Substitutions in a minibinder against a Ruminococcus DUF960 protein

A lone tryptophan marks the binding site on the target, a DUF960 domain-containing protein from Ruminococcus. It sits on a helix rich in leucine and phenylalanine, beside a strand whose backbone is available for pairing. The binder is a 90-residue minibinder. All structures and binding outcomes described here come from computational prediction, and none is measured.

Target sequence: MFSENRYLTKRIHEELPLFLQLFLWNCIAELPVPKDYLQIFRLSGAGSQQIVLHCQEVPPYEKCYQFAVPFSPVTAKIYVIAEYDANQKPYATMLFAEEY

Starting binder sequence: MSLEALAKFLEALVGLAAELGKDGLPDIIALFKPSSEDEQEVNIRVKRLSDDKIEVTISVKIEKIDDDIYETEQDLKMIFDIEGEEEEEQ

Predicted complex (target, then binder):
Amino acid sequence: MFSENRYLTKRIHEELPLFLQLFLWNCIAELPVPKDYLQIFRLSGAGSQQIVLHCQEVPPYEKCYQFAVPFSPVTAKIYVIAEYDANQKPYATMLFAEEY
Amino acid sequence: MSLEALAKFLEALVGLAAELGKDGLPDIIALFKPSSEDEQEVNIRVKRLSDDKIEVTISVKIEKIDDDIYETEQDLKMIFDIEGEEEEEQ
Repeated sequence: MFSENRYLTKRIHEELPLFLQLFLWNCIAELPVPKDYLQIFRLSGAGSQQIVLHCQEVPPYEKCYQFAVPFSPVTAKIYVIAEYDANQKPYATMLFAEEY
Repeated sequence: MSLEALAKFLEALVGLAAELGKDGLPDIIALFKPSSEDEQEVNIRVKRLSDDKIEVTISVKIEKIDDDIYETEQDLKMIFDIEGEEEEEQ
């Protein structure tokens, strides 16, 4: 559902450091429960530390990560949404919540 | 991945830059920035250090497919330092 056809909005590409993109996709891949179609990430900073809160609604899941980064920590709400195209192929798109 | 593993991953990336030399540094730097390019590859090298070093290859590849949408492969596979011994046997 999230592992094959992956897309980014222009804003994600231009505003989110590549490492954070990789990290968010990896959070989804490491989910220990069935994956909801909507993956929610709340990003924030604490000094030089990046905080990432990953959650989904069904089944309920929540995990918080915190790590040092060599860039300014990002504050944003980000979705990764799984959908199906006209050919019934699954794809997933990463976007800022305000783009939804 | 645990917070400790991620912190070690970031420190390992800095160490890998030293191992890879100047040729690998641009790929590592690209990880820490957004991009404005229509295409981006990145391809963090796999570097082997002696008998106890295992590297991670980060692929990525991003390609613009519409005015507002990019396709990405990404992927991330890390193998940490497997060296458990001390080298202080001088």

At the start, the binder's first two helices cover target F19 and its neighbours, and the following loop forms backbone hydrogen bonds with target H13 and L18. The binder's third strand pairs with target R6 and L8 and reaches the tryptophan, W25. Each step modifies the reference, meaning the best design so far, and is compared with it. Substitutions carry forward only when a variant becomes the reference.

Step 1 makes Y70Q in the binder's third strand, and the variant underperforms severely in silico. The tyrosine lies against target K10 and H13 while its backbone pairs with L8; with glutamine, no reliable binding arrangement is predicted. Either residue could supply the backbone bond, which suggests that the broad aromatic ring is what matters.

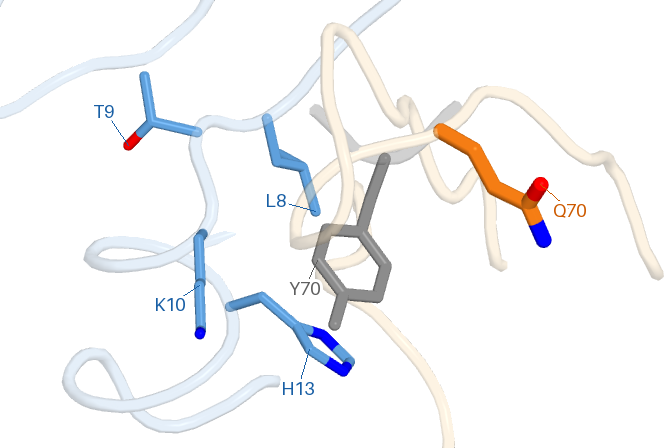
Y70Q overlaid on the earlier pose, with the old side chain in gray, the new in orange, and target L8, T9, K10 and H13 in blue. Each close-up shows one of several predicted models, with close polar atoms joined by dashes; a bond that most other predictions lack is treated as absent in the text.

In step 2, E71Y, at the next strand position, performs on a par with the reference. Glutamate and tyrosine both rest against target Y7, so the ring finds no additional partner.

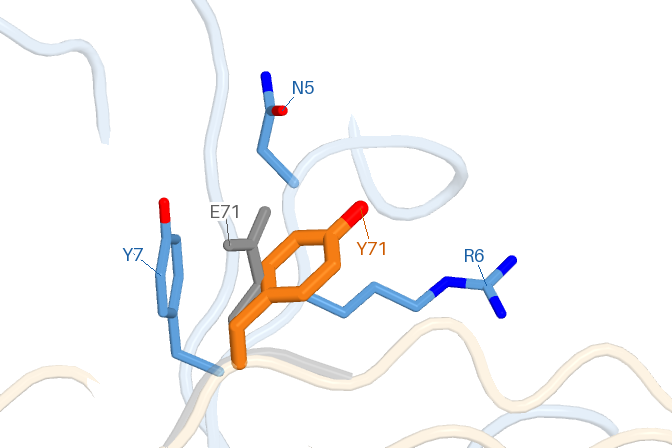
E71Y beside target N5, R6 and Y7.

Step 3 introduces M1S at the binder's amino terminus and outperforms in silico, becoming the reference. Methionine only grazes target N26, E30, K63 and Y65, and serine only E30. The gains lie nearby: the backbone of binder S2 hydrogen-bonds to target E30, and binder L3 trades target Q66 for F23 and N26, although binder L6 loses target F67. A smaller terminal residue may let the first helix settle against the target helix.

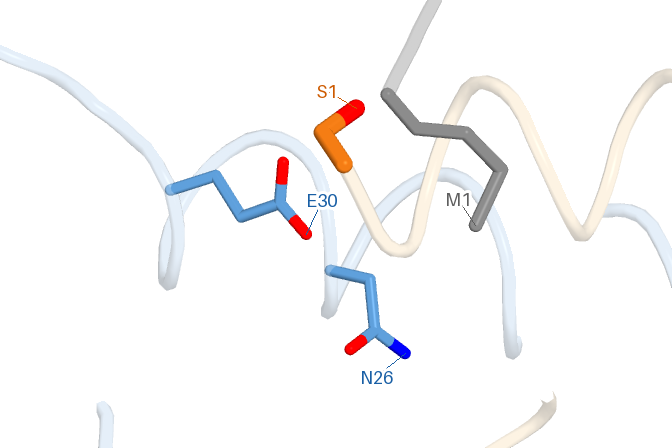
M1S near target N26 and E30.

Step 4 combines I62Q + E71L, which underperforms by a wide margin. In the reference, I62 on the binder's second strand contacts target L8 and H13, and binder E71 contacts target Y7. The variant cannot be placed with confidence. A polar amide in a largely nonpolar contact is the likelier cause, given that position 71 accepts tyrosine, but neither substitution is tested alone.

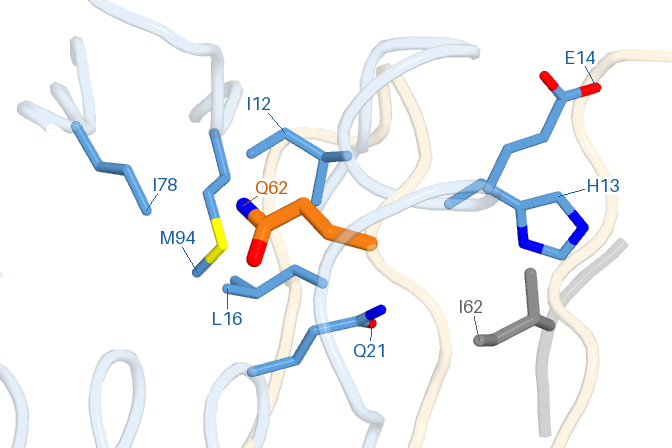
I62Q overlaid on the earlier pose, among target residues including H13, L16 and Q21.

With I62V, step 5 leaves predicted performance about level. Valine, one carbon smaller, keeps the contact with target H13 and gives up L8. A smaller branched hydrophobic residue apparently suffices here.

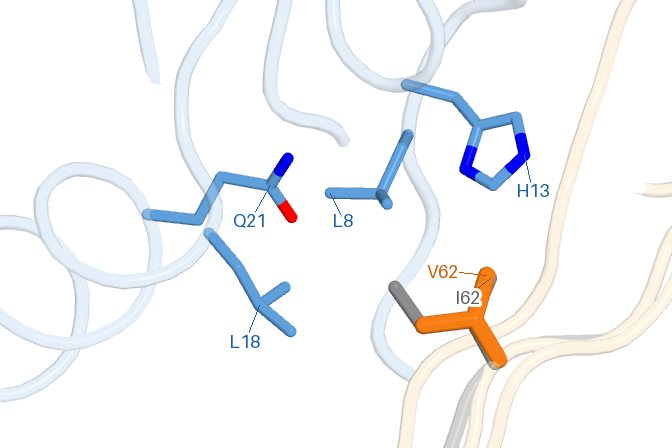
I62V with target L8, H13, L18 and Q21.

Step 6 applies L3M + A7P + A30I across the binder's first two helices and underperforms heavily in silico. Binder L3 originally touches target F23, N26, C27, E30 and Y65, binder A7 meets target F67, and binder A30 skims target L18. The binder now shifts, and none of the replacements holds a steady contact. Proline within a helix removes a backbone hydrogen bond and could distort it, though its share of the loss is unknown.

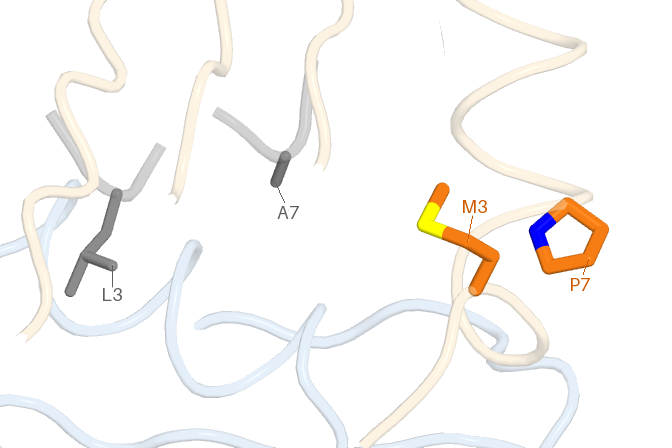
L3M + A7P, with the earlier binder overlaid on the new pose.

E71A, in step 7, makes no appreciable difference. Even alanine maintains the contact with target Y7, suggesting that the glutamate's charge and length contribute little.

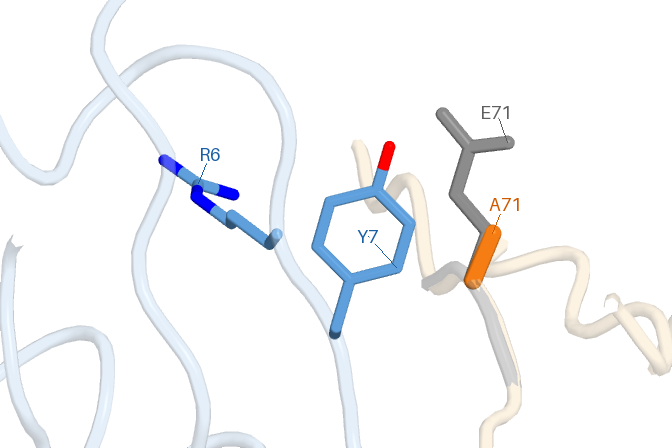
E71A next to target R6 and Y7.

Step 8 places D67N in the loop before the binder's third strand and roughly matches the reference. Both residues only brush target K10, so any attraction between aspartate and that lysine seems dispensable.

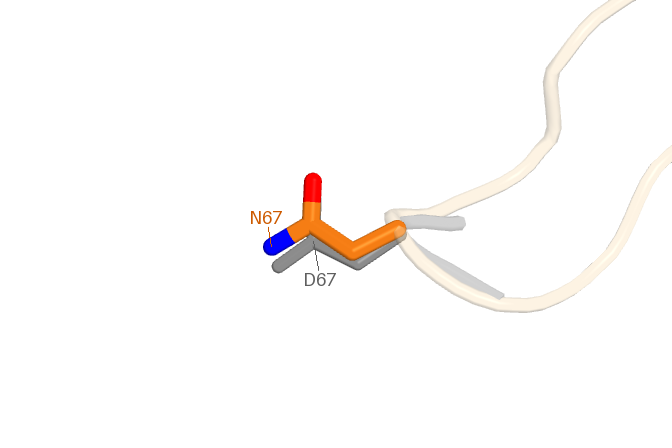
D67N in close-up, with no target residue near enough to draw.

In step 9, I69R on the third strand also yields a tie. Isoleucine lies against target Y7, whereas arginine makes only glancing contact with target L8 and T93. The contacts do not explain why this loss of packing costs nothing evident.

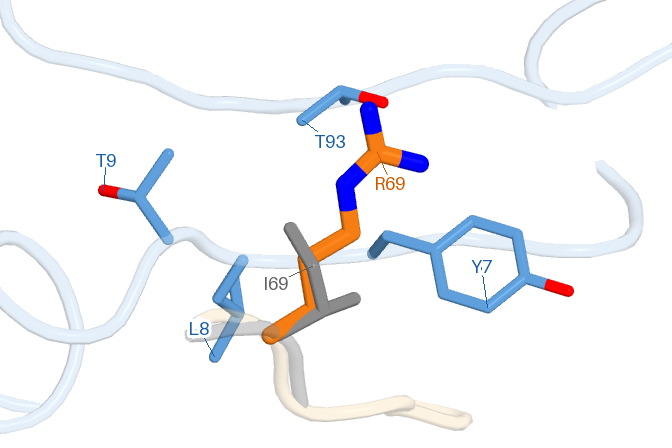
I69R with target Y7, L8, T9 and T93.

Step 10 pairs F32Y + P34V, and the design greatly underperforms in silico. F32, ending the binder's second helix, sits among target F19, P70 and F71, while binder P34 lies along target E14 through P17. No dependable complex emerges after the change. A hydroxyl in a nonpolar patch or a loop freed from proline's constraint could be responsible.

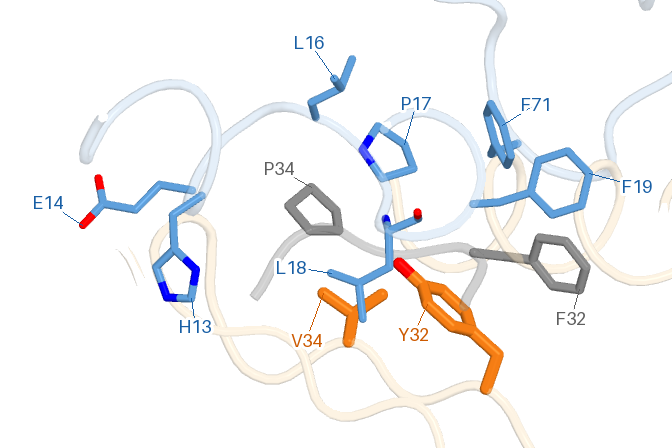
F32Y + P34V overlaid on the earlier pose, near target residues including E14, P17, F19 and F71.

For step 11, L31I + S35L falls far below the reference. Binder L31 makes backbone hydrogen bonds with target L18 and F19, and binder S35 does so with target H13. The variant's placement is uncertain. Branching close to the backbone at 31, or added bulk at 35, may disturb the geometry these bonds require.

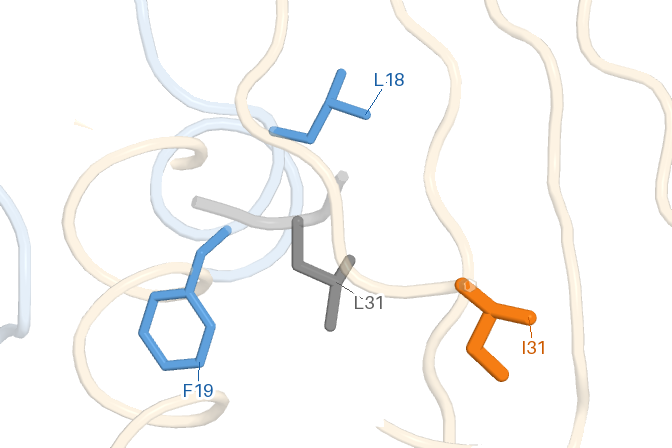
L31I overlaid on the earlier pose, beside target L18 and F19.

Step 12 brings L3P + I69L, which outperforms in silico and is carried forward. Binder P3 retains contact with target F23, C27, E30 and Y65, and binder L69 stays against target Y7. Binder E4 gains a salt bridge to target K63, and binder L6 and L10 reach target N26 and F67, respectively. Binder S2 loses its bond to target E30, and binder L10 leaves target V69. Proline suits the first turn of a helix and may help reseat this one, but the gain belongs to the pair.

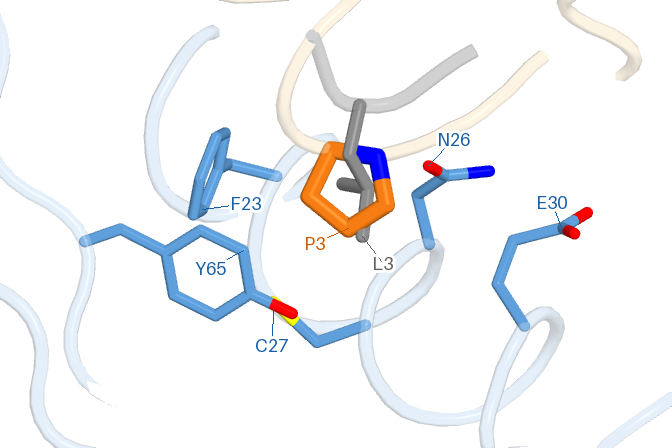
L3P among target F23, N26, C27, E30 and Y65.

In step 13, L31A + S36D underperforms the reference. Alanine at 31 gives up the backbone bonds to target L18 and F19 and scarcely reaches L18. Binder K33 also loses its bond to target L18, and binder F32 loses target F71. New contacts, including binder D36 against target E14, apparently fail to offset this loosening.

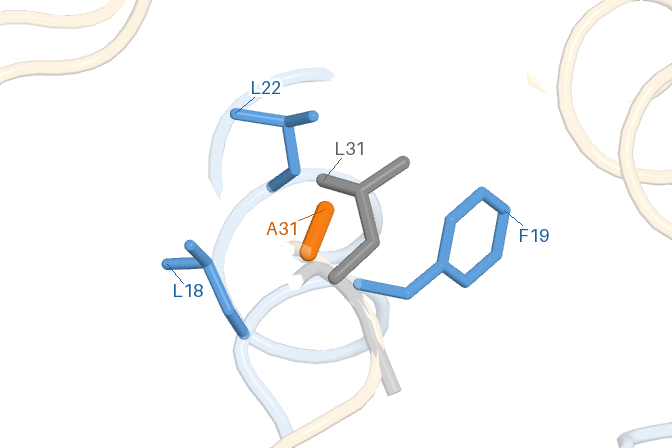
L31A with target L18, F19 and L22.

Step 14 tests F32M + T72Q; the variant outperforms in silico and becomes the reference. Methionine, flexible and nonpolar, occupies the same patch of target F19, P70 and F71. On the third strand, glutamine keeps the backbone bond to target R6 and contact with L8, while exchanging packing against R6 and W25 for hydrogen bonds to Q21 and W25. Either substitution could account for the gain, which comes despite a lost backbone bond between binder L31 and target L18.

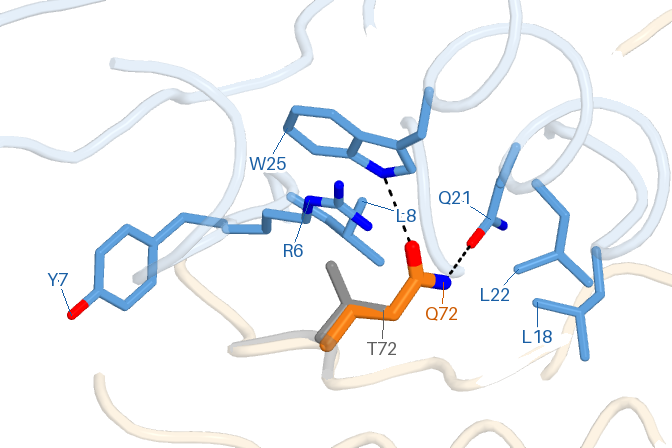
T72Q among target residues including R6, L8, Q21 and W25.

D67Q is the substitution in step 15, and it underperforms. Position 67 remains at the fringe of target K10, while contacts rearrange elsewhere: binder V60 loses target L18 as binder V42 gains it, and binder Y70 loses its packing against target L8. Since asparagine is tolerated in an earlier reference, length seems a likelier cause than charge, perhaps through the shape of the loop.

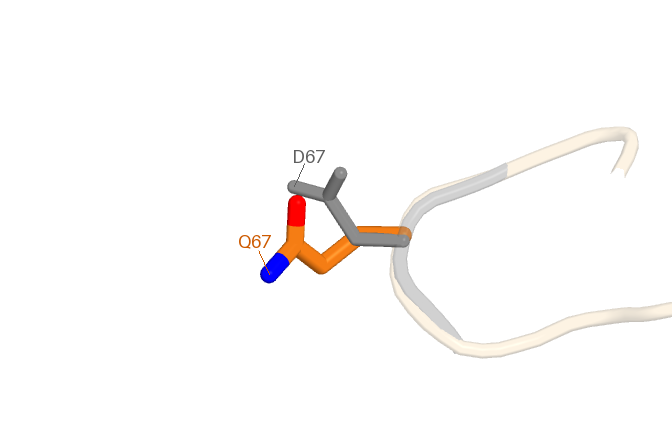
D67Q in close-up, with no target residue within drawing range.

Step 16 makes E71D + E73Q on the third strand, with an essentially unchanged result. Aspartate still meets target Y7, and position 73 loses only a marginal contact with target R6. Neither glutamate side chain appears important to the modelled interface.

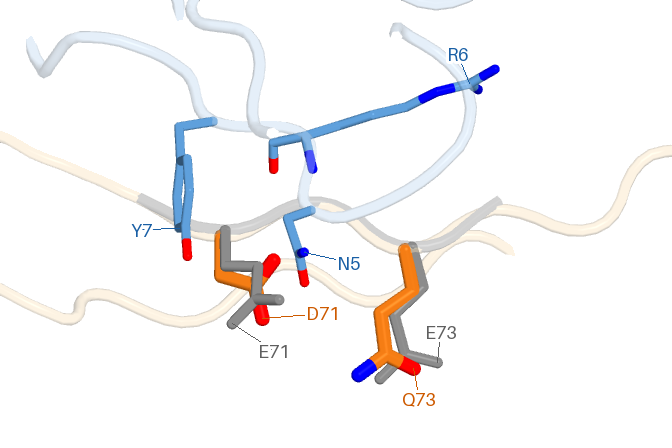
E71D + E73Q alongside target N5, R6 and Y7.

In step 17, A7I + Q72I + Q74E outperforms in silico, and all three are retained. Binder I7 adds target F23 to its contact with F67. Binder I72 gives up the hydrogen bonds to target Q21 and W25 and instead nestles against R6, L8 and W25, with strand pairing intact. Binder E74 leaves target W25 and replaces a hydrogen bond to target R6 with a salt bridge. Added hydrophobic coverage and charge pairing are both plausible contributors, but their effects are not separated.

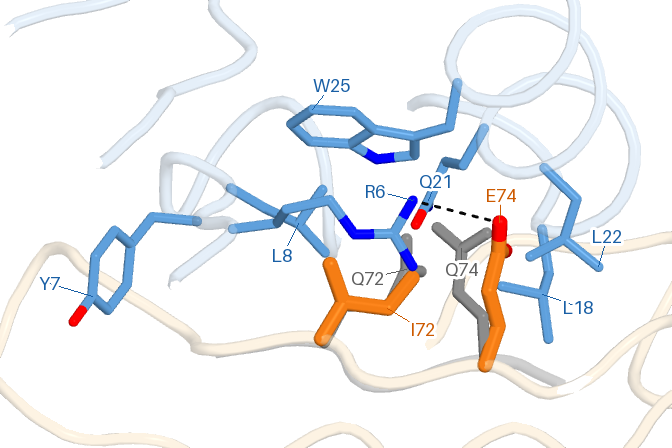
Q72I + Q74E with target residues including R6, L8, L22 and W25.

Step 18 puts L6Q in the first helix and underperforms sharply in silico. Leucine spans target F19, F23 and N26, whereas glutamine keeps only N26, to which it hydrogen-bonds. Binder L10 also loses target F67, and binder M32 loses target F19. The new polar bond appears to be poor compensation for uncovering the aromatic rings.

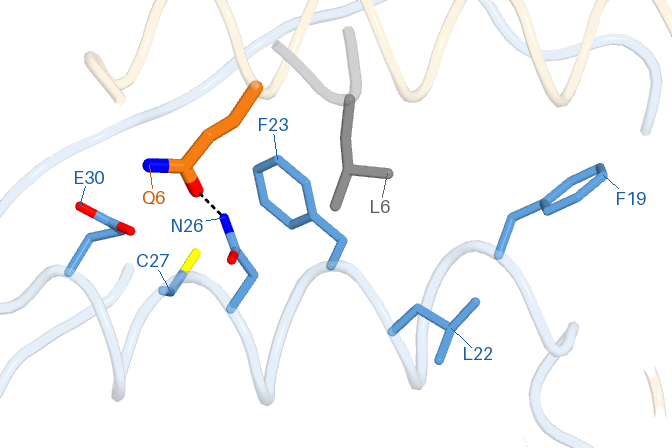
L6Q facing target residues including F19, F23 and N26.

With S2A + K33F, step 19 comes out about even with the reference, which is kept. Binder A2 makes firmer contact with target N26. Binder F33 preserves the backbone bond to target L18 without adding packing, consistent with a loop position that acts through its main chain.

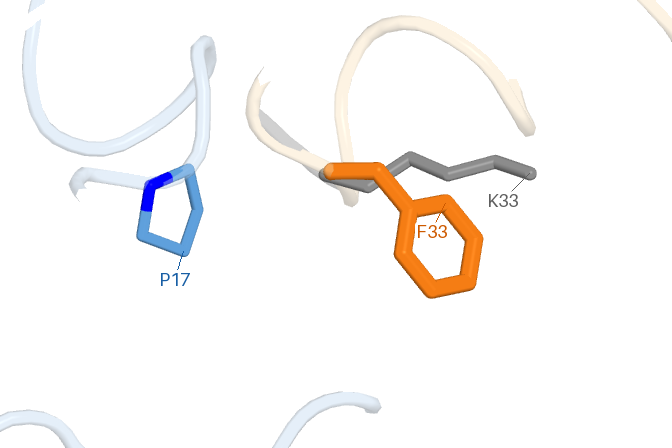
K33F near target P17.

The best design overall is that of step 17, which far outperforms the start in silico and has a confidently predicted interface. Relative to the start, it carries M1S + L3P + A7I + F32M + I69L + T72I + Q74E.

Final binder sequence: SSPEALIKFLEALVGLAAELGKDGLPDIIALMKPSSEDEQEVNIRVKRLSDDKIEVTISVKIEKIDDDLYEIEEDLKMIFDIEGEEEEEQ

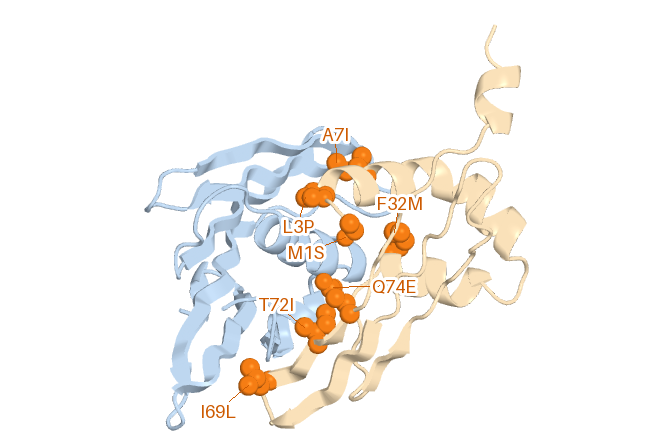
The final complex, with the target in pale blue, the binder in pale orange and side chains that differ from the start as orange spheres.

The predictions favor a binder that covers target F19, F23 and F67 with nonpolar side chains, here L6, I7 and L10, and extends that cover to target P70 and F71 with methionine or phenylalanine at 32. The preferred first helix follows a small terminal residue, begins with proline and offers E4 to target K63. Binder residues 31 to 35 supply backbone bonds to target H13, L18 and F19, and the favored designs keep L31, P34 and S35.

Along the paired strand, the predictions favor tyrosine at binder position 70 against target K10 and H13. The best combination adds isoleucine at 72 against target L8 and W25 and glutamate at 74 beside target R6, with a branched hydrophobic residue at 62. Binder positions 33, 69, 71 and 73 tolerate change. The clearest substitutions to avoid are glutamine at 6 or 70 and, less severely, at 67. Glutamine at 62, proline at 7 and replacements of L31, P34 or S35 also warrant caution, although they are tested only in combinations.